The target is a response regulator receiver domain from Terriglobia, and the sequence shown may be one domain of a longer protein. Receiver domains are the switch modules of bacterial two-component signalling, controlled by phosphorylation of a conserved aspartate. The binder is a nanobody, a single antibody domain that reaches its target mainly through three loops, CDR1, CDR2 and CDR3. Every structure and every outcome described here is computed by a structure prediction model; none has been measured in the laboratory.

Target sequence: MAKLLLAEDDEFSRDMLVRRLERSGYETLAAPDGREAWRLARLHRPDLILMDLDMPVMDGRTAIRKLKSDPLTSPIPIIVLTAHTSVEDVAGAVGAGCQAYEAKPIVFRRLLERIEGLLQAVRPE

Starting binder sequence: QVQLVESGGGLVQAGGSLRLSCTASGRTDSLYIMAWFRQAPGKERDRVSAIDLEDGYAWYHDSVKGRFTISRDNAKNTVYLQMNSLKPEDTAVYYCAAKSKSSRRPSSYYDYWGQGTQVTVSS

In silico complex, binder last:
Amino acid sequence: MAKLLLAEDDEFSRDMLVRRLERSGYETLAAPDGREAWRLARLHRPDLILMDLDMPVMDGRTAIRKLKSDPLTSPIPIIVLTAHTSVEDVAGAVGAGCQAYEAKPIVFRRLLERIEGLLQAVRPE
Amino acid sequence: QVQLVESGGGLVQAGGSLRLSCTASGRTDSLYIMAWFRQAPGKERDRVSAIDLEDGYAWYHDSVKGRFTISRDNAKNTVYLQMNSLKPEDTAVYYCAAKSKSSRRPSSYYDYWGQGTQVTVSS
Repeated sequence: MAKLLLAEDDEFSRDMLVRRLERSGYETLAAPDGREAWRLARLHRPDLILMDLDMPVMDGRTAIRKLKSDPLTSPIPIIVLTAHTSVEDVAGAVGAGCQAYEAKPIVFRRLLERIEGLLQAVRPE
Repeated sequence: QVQLVESGGGLVQAGGSLRLSCTASGRTDSLYIMAWFRQAPGKERDRVSAIDLEDGYAWYHDSVKGRFTISRDNAKNTVYLQMNSLKPEDTAVYYCAAKSKSSRRPSSYYDYWGQGTQVTVSS
């Protein structure tokens, strides 16, 4: 069972997405900000991280940089969730090391397809 | 665009019940989340409950869990807040709010707001 980490500061959005991911067969950890996401990623070593860029305490771009600079967490694929999809915003997320992005509001079926695609890319045959 | 109209507020004794309604009109097919907020005098506006209009998943603030129930009637474009076991600290103006599928905004942002309905709980 793959383990996901979701970083999202809005409690309703976080709880709703966790519920949907768990019904889809994933074990899901949740963090309310980027600092907690980094702490939980080091402790639990999730298979993939969903990172909201719009968080107020530690923004998601800073959290991505920390995750990708830490040898314990740098191999973990990151999907960015964002309300901001300008060319500059997407390029910034790619430059920080994310593997994919999904625009808010989240289309859950498309999010699942991206998760499965990234998890398959890191698995042996 | 979308207009939200609340109703059902009023004065009630502690321990009593009220049912609030919020009816959406206009381009309601774009809505996917509706929520109830409240604002007491001198306090910030806080989210009390929210509901996903597609699958009915409901969320409640800890201060109201077990006492309040949010529900929806998608055919009438209406959400309800059943408020039981009311306490004086539930006294506030209650606002309905909604999120649009077409708006690219942070998760905490709501696109549309009603004008509010007063709930007063006397001891």

Residues are numbered sequentially along each chain, not by an antibody scheme. The site on the target combines a helix face, with Phe12, Met16, Arg19 and Arg20, and nearby strand ends and loops that supply Glu8, Asp10, Lys104 and Pro105. It is therefore greasy in the middle, with charged groups of both signs around it.

In the starting model, binder Ile33, Ala50, Tyr57 and Trp59 cover target Phe12, and Tyr57 extends to Asp15, Met16 and Arg19. Binder Asp52 and Asp55 form salt bridges with target Arg20, and binder Arg47 forms one with target Asp10. Tyr32 lies against Pro105, while Ser107 hydrogen-bonds to Glu8 and Lys104. This is the first parent sequence.

In the presence of serine 107 to arginine, binding to the target appears greatly diminished in the prediction. Ser107, in CDR3, hydrogen-bonds to target Glu8 and Lys104 and rests against Asp10. With arginine the model settles on no reliable pose, so those contacts cannot be counted on. Arginine could in principle pair with the acidic residues, but its length and bulk probably do not suit a place filled by serine. The parent sequence stays as it is.

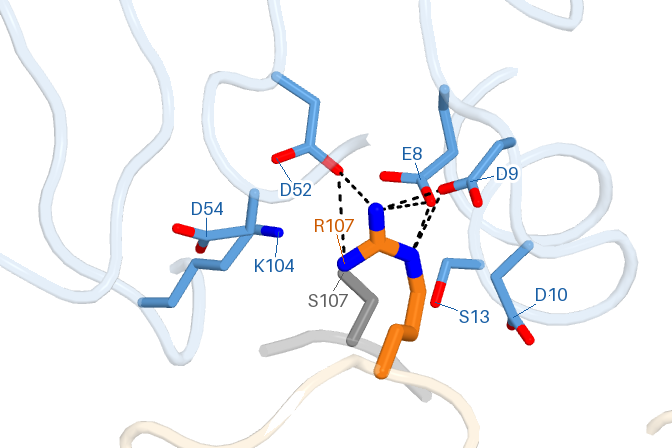
Serine 107 to arginine, with the old side chain gray, the new one orange and target residues blue, including Glu8, Asp10 and Lys104. Each close-up shows one of several predicted models, with close polar atoms joined by dashes; only those that persist from model to model count as bonds in the text.

Against the parent sequence, tyrosine 57 to arginine is predicted to leave the binder a far poorer binder. Tyr57, in CDR2, covers target Phe12, Asp15, Met16 and Arg19. The arginine version gives no dependable pose. The likely reason is that a flexible, positively charged chain replaces an aromatic ring beside greasy residues and a target arginine. The change is dropped.

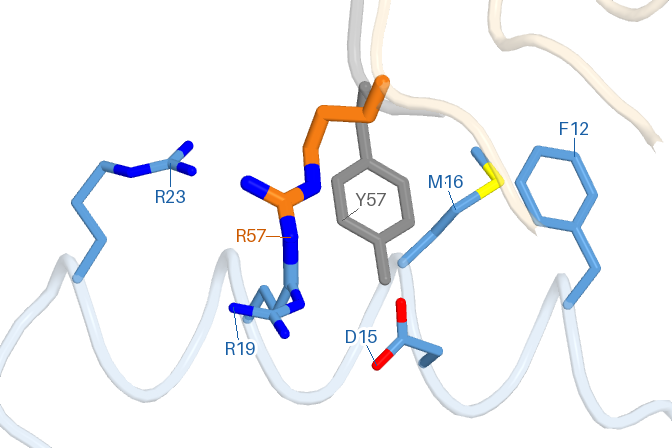
Tyrosine 57 to arginine, near target Phe12, Asp15, Met16 and Arg19.

Serine 107 to glutamate renders the binder much less potent at binding the target, according to the model. This is the same CDR3 position that hydrogen-bonds to target Glu8 and Lys104 in the parent sequence. Once again no trustworthy pose emerges. Glutamate might attract Lys104, but it also brings negative charge towards Glu8 and Asp10, and it is larger than serine; either could be to blame. The parent sequence keeps Ser107.

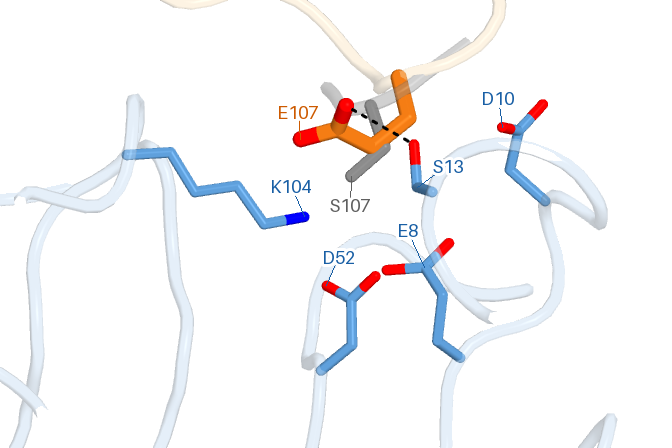
Serine 107 to glutamate, near target Glu8, Asp10 and Lys104.

In the presence of aspartate 52 to isoleucine, binding to the target appears about unaffected in the prediction. In the parent sequence, binder Asp52 in CDR2 touches target Met16 and forms a salt bridge with Arg20. Isoleucine gives up the salt bridge and lies against Phe12 and Met16 instead. Greasy contact seems to make up for the lost charge pairing, without surpassing it. The mutant is not carried forward.

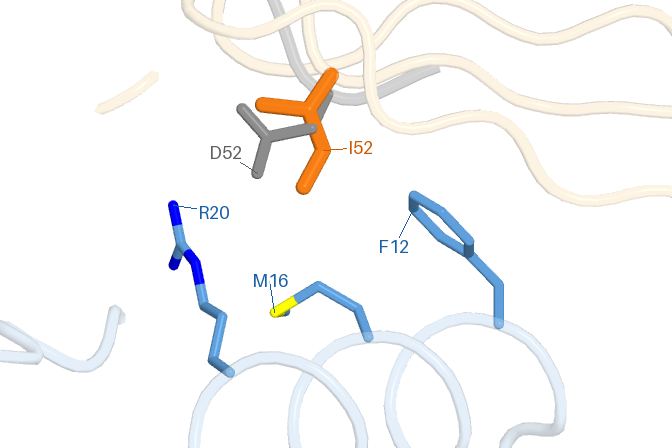
Aspartate 52 to isoleucine, near target Phe12, Met16 and Arg20.

Against the parent sequence, alanine 50 to tryptophan is predicted to leave the binder a far poorer binder. Ala50, at the start of CDR2, makes a small, close contact with target Phe12. With tryptophan the model finds no convincing pose. Tryptophan is aromatic and would normally be welcome beside phenylalanine, so the probable trouble is size: the largest side chain takes the place of one of the smallest. Ala50 remains.

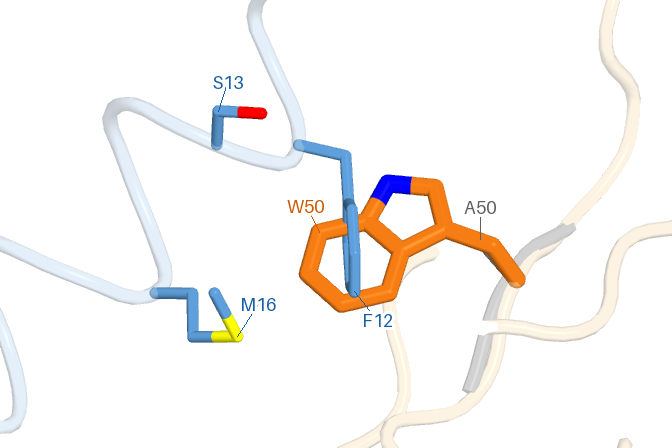
Alanine 50 to tryptophan, laid onto the parent's pose, near target Phe12, Ser13 and Met16.

Serine 107 to tyrosine renders the binder much less potent at binding the target, by the model's estimate. The parent's serine offers a small polar group to Glu8 and Lys104, with Asp10 alongside. Tyrosine also carries a hydroxyl, yet its pose cannot be relied on. The hydroxyl now sits at the end of a bulky ring, which is probably too large for the space. The parent sequence is unchanged.

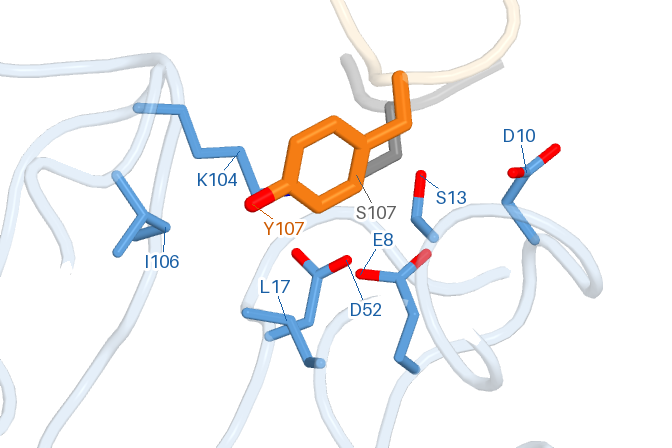
Serine 107 to tyrosine, near target Glu8, Asp10, Lys104 and Ile106.

In the presence of aspartate 52 to leucine, binding to the target appears about unaffected in the prediction. Leucine keeps the contact with target Met16 but loses the aspartate's salt bridge with Arg20. Elsewhere, binder Tyr57 gains a hydrogen bond to Arg19. These shifts plausibly offset one another, as the model sees no clear net effect. The parent sequence still carries Asp52.

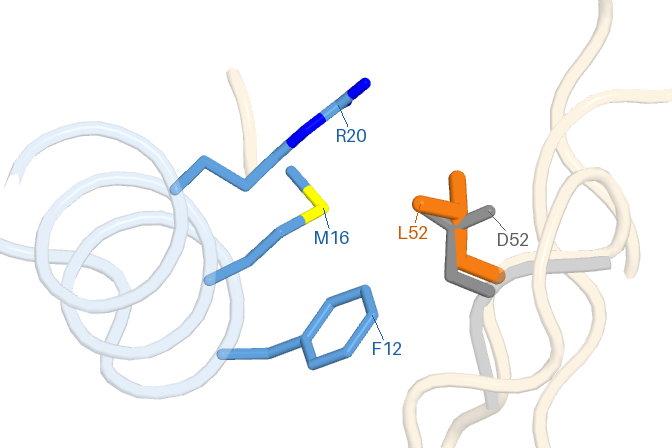
Aspartate 52 to leucine, near target Phe12, Met16 and Arg20.

Against the parent sequence, isoleucine 33 to phenylalanine is predicted to leave the binder a far poorer binder. Ile33, in CDR1, lies against target Phe12. Phenylalanine is just as greasy, but the model no longer commits to a pose. Since the greasy character is kept, the larger, flat ring is the likelier cause. Ile33 is retained.

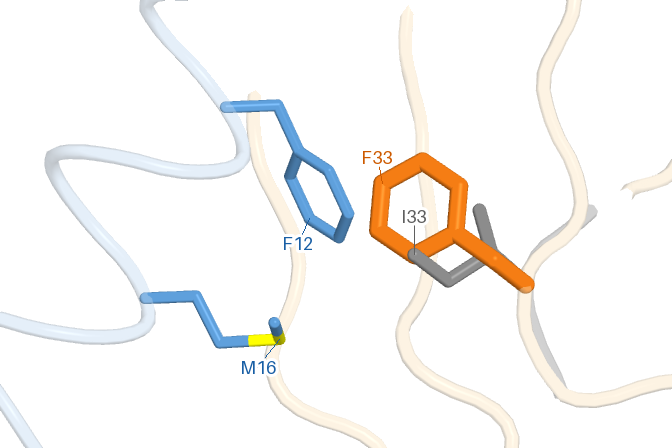
Isoleucine 33 to phenylalanine, laid onto the parent's pose, near target Phe12 and Met16.

Serine 107 to glutamine renders the binder much less potent at binding the target in the model. Glutamine is uncharged and can hydrogen-bond, so on paper it could replace the serine's links to Glu8 and Lys104. No firm pose supports that. Its extra length is a reasonable explanation, because here neither added charge nor lost polarity can be blamed. The parent sequence holds on to Ser107.

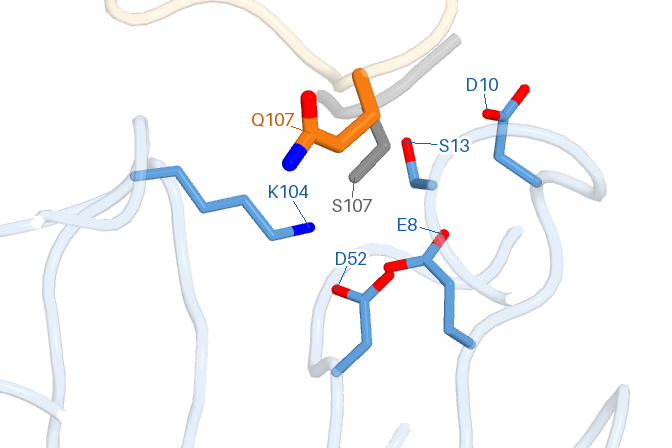
Serine 107 to glutamine, near target Glu8, Asp10 and Lys104.

In the presence of tyrosine 57 to lysine, binding to the target appears greatly diminished in the prediction. The parent's tyrosine spans target Phe12, Asp15, Met16 and Arg19; the lysine mutant yields no pose worth trusting. Lysine could pair with Asp15, but it lacks a ring to cover Phe12 and Met16 and puts positive charge near Arg19, which probably costs more. Tyr57 stays.

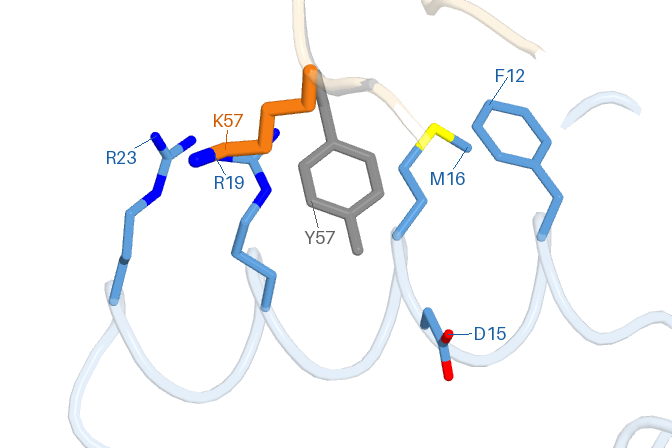
Tyrosine 57 to lysine, laid onto the parent's pose, near target Phe12, Asp15, Met16 and Arg19.

Against the parent sequence, aspartate 52 to serine is predicted to leave the binder a better binder. Serine only grazes target Phe12, Met16 and Arg20, and the aspartate's salt bridge is gone. In its place, neighbouring binder Glu54 forms a salt bridge with Arg20. That replacement may help, though the contacts alone do not fully explain the gain. The change is carried forward, so the parent sequence now has Ser52.

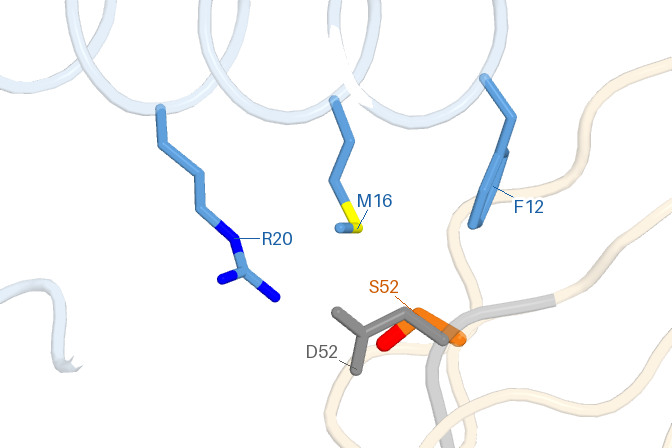
Aspartate 52 to serine, near target Phe12, Met16 and Arg20.

Aspartate 29 to serine renders the binder neither more nor less potent at binding the target, to within what the model can distinguish. Residue 29 is in CDR1 and has no steady contact with the target, either as aspartate or as serine. Removing a charge that meets nothing would be expected to matter little. The parent sequence keeps Asp29.

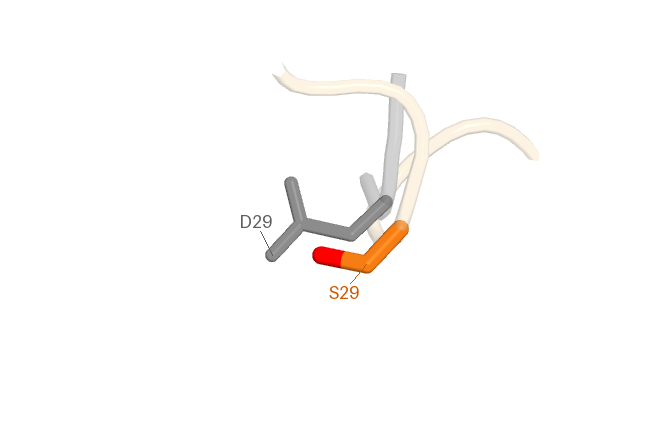
Aspartate 29 to serine, with no target residue close enough to be drawn.

In the presence of serine 108 to histidine, binding to the target appears about unaffected in the prediction. Ser108, in CDR3, makes only a slight contact with target Asp10. Histidine reaches a little further, to Asp9 as well as Asp10, but both contacts are light, which may be why nothing is gained. The parent sequence keeps Ser108.

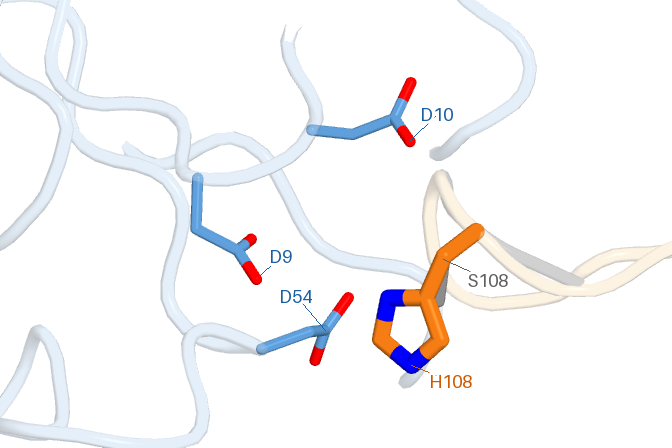
Serine 108 to histidine, near target Asp9, Asp10 and Asp54.

Against the parent sequence, serine 108 to glutamate is predicted to leave the binder a poorer binder. Glutamate makes fuller contact with target Asp10 than serine does, but it also sets its negative charge close to that of Asp9. Repulsion between like charges is the natural explanation, and it outweighs the added contact. Ser108 remains.

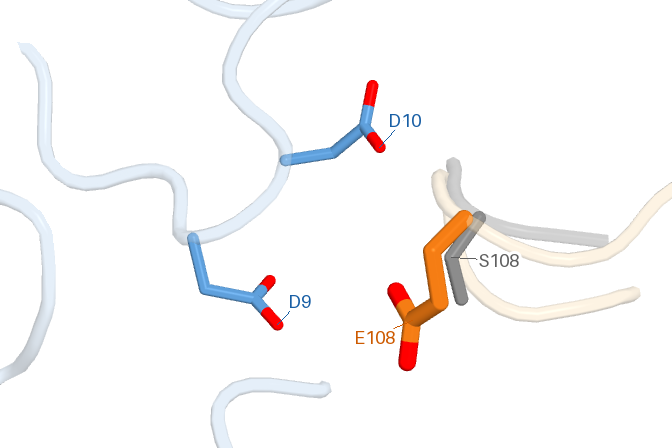
Serine 108 to glutamate, near target Asp9 and Asp10.

Tyrosine 57 to phenylalanine renders the binder more potent at binding the target, the model predicts. The ring stays against the same four target residues, Phe12, Asp15, Met16 and Arg19; only the hydroxyl is gone. A likely reason is that the hydroxyl earns little here, and a purely greasy ring suits Phe12 and Met16 better. The change is kept, and the parent sequence now has Ser52 and Phe57.

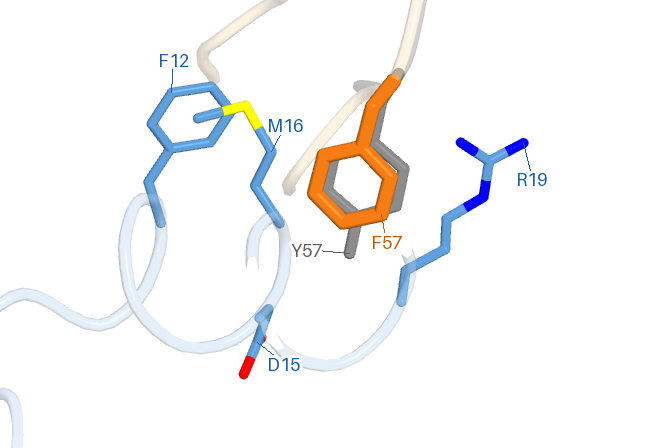
Tyrosine 57 to phenylalanine, near target Phe12, Asp15, Met16 and Arg19.

In the presence of serine 103 to glutamate, binding to the target appears about unaffected in the prediction. Residue 103, in CDR3, lies at the edge of the interface and has only a faint contact with target Pro105, before and after the change. Proline offers no charge for glutamate to pair with, which fits the flat result. Ser103 is kept.

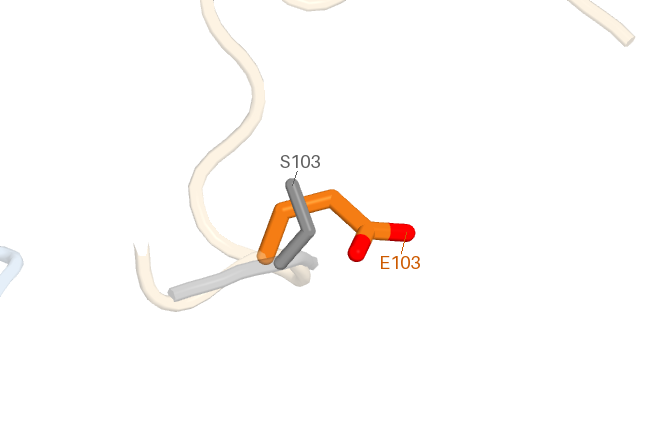
Serine 103 to glutamate, with no target residue close enough to be drawn.

Against the parent sequence, lysine 101 to arginine is predicted to leave the binder a better binder. Lys101, in CDR3, has only a slight contact with target Pro105. Arginine lies firmly against that proline and hydrogen-bonds to the backbone of Ile106. The positive charge is the same, so the added contacts probably account for the gain. The parent sequence now carries Ser52, Phe57 and Arg101.

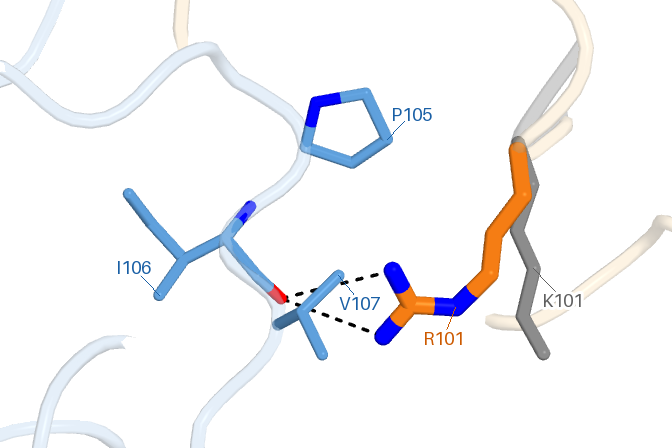
Lysine 101 to arginine, near target Pro105, Ile106 and Val107.

Tyrosine 32 to phenylalanine renders the binder neither more nor less potent at binding the target, as far as the model can tell. In CDR1, both side chains rest against target Pro105. The shared ring seems to be what counts, with the hydroxyl adding little. The parent sequence keeps Tyr32.

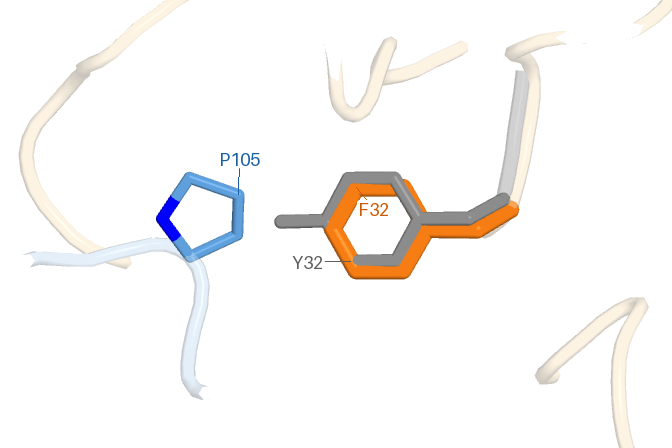
Tyrosine 32 to phenylalanine, near target Pro105.

The best design overall therefore combines serine 52, phenylalanine 57 and arginine 101, and is predicted to be far better than the starting binder.

Best binder sequence: QVQLVESGGGLVQAGGSLRLSCTASGRTDSLYIMAWFRQAPGKERDRVSAISLEDGFAWYHDSVKGRFTISRDNAKNTVYLQMNSLKPEDTAVYYCAAKSRSSRRPSSYYDYWGQGTQVTVSS

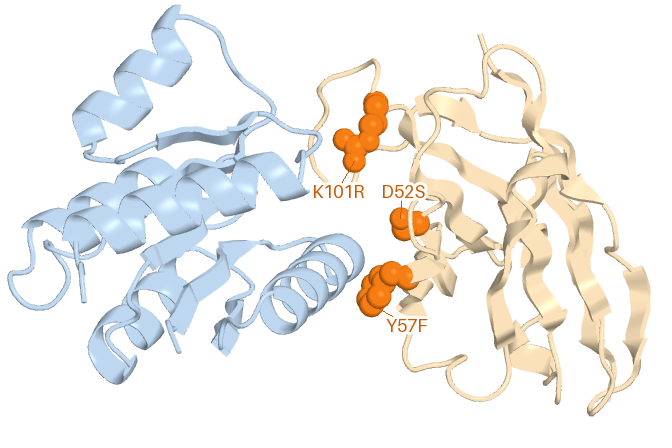
The whole complex, with the target pale blue, the binder pale orange and the changed side chains as orange spheres.

What this target wants, by these predictions, is a snug greasy centre with well-placed polar contacts around it. Position 57 needs an aromatic ring over Phe12 and Met16: phenylalanine is favored over tyrosine, while lysine and arginine are to be avoided. Ile33 and Ala50 also meet Phe12, and the one larger aromatic tried at each is strongly disfavored, so their modest size is worth keeping. Trp59 covers Phe12 too, but is untested.

Position 107 favors serine, small and polar, beside Glu8, Asp10 and Lys104. Arginine, glutamate, tyrosine and glutamine all fare far worse there, whatever their charge. At 108, serine and histidine are equivalent, but glutamate beside Asp9 is a poor choice. At 101, arginine is preferred to lysine for its hold on Pro105 and Ile106, and at 32 either tyrosine or phenylalanine serves.

Position 52 favors serine, with aspartate, isoleucine and leucine about level behind it, so a direct salt bridge from there to Arg20 is not essential. In the best design, binder Asp55 still pairs with Arg20 and Arg47 with Asp10; neither has been varied, so keeping them is prudent rather than proven. Positions 29 and 103 tolerate the single change tried at each and offer little leverage on binding.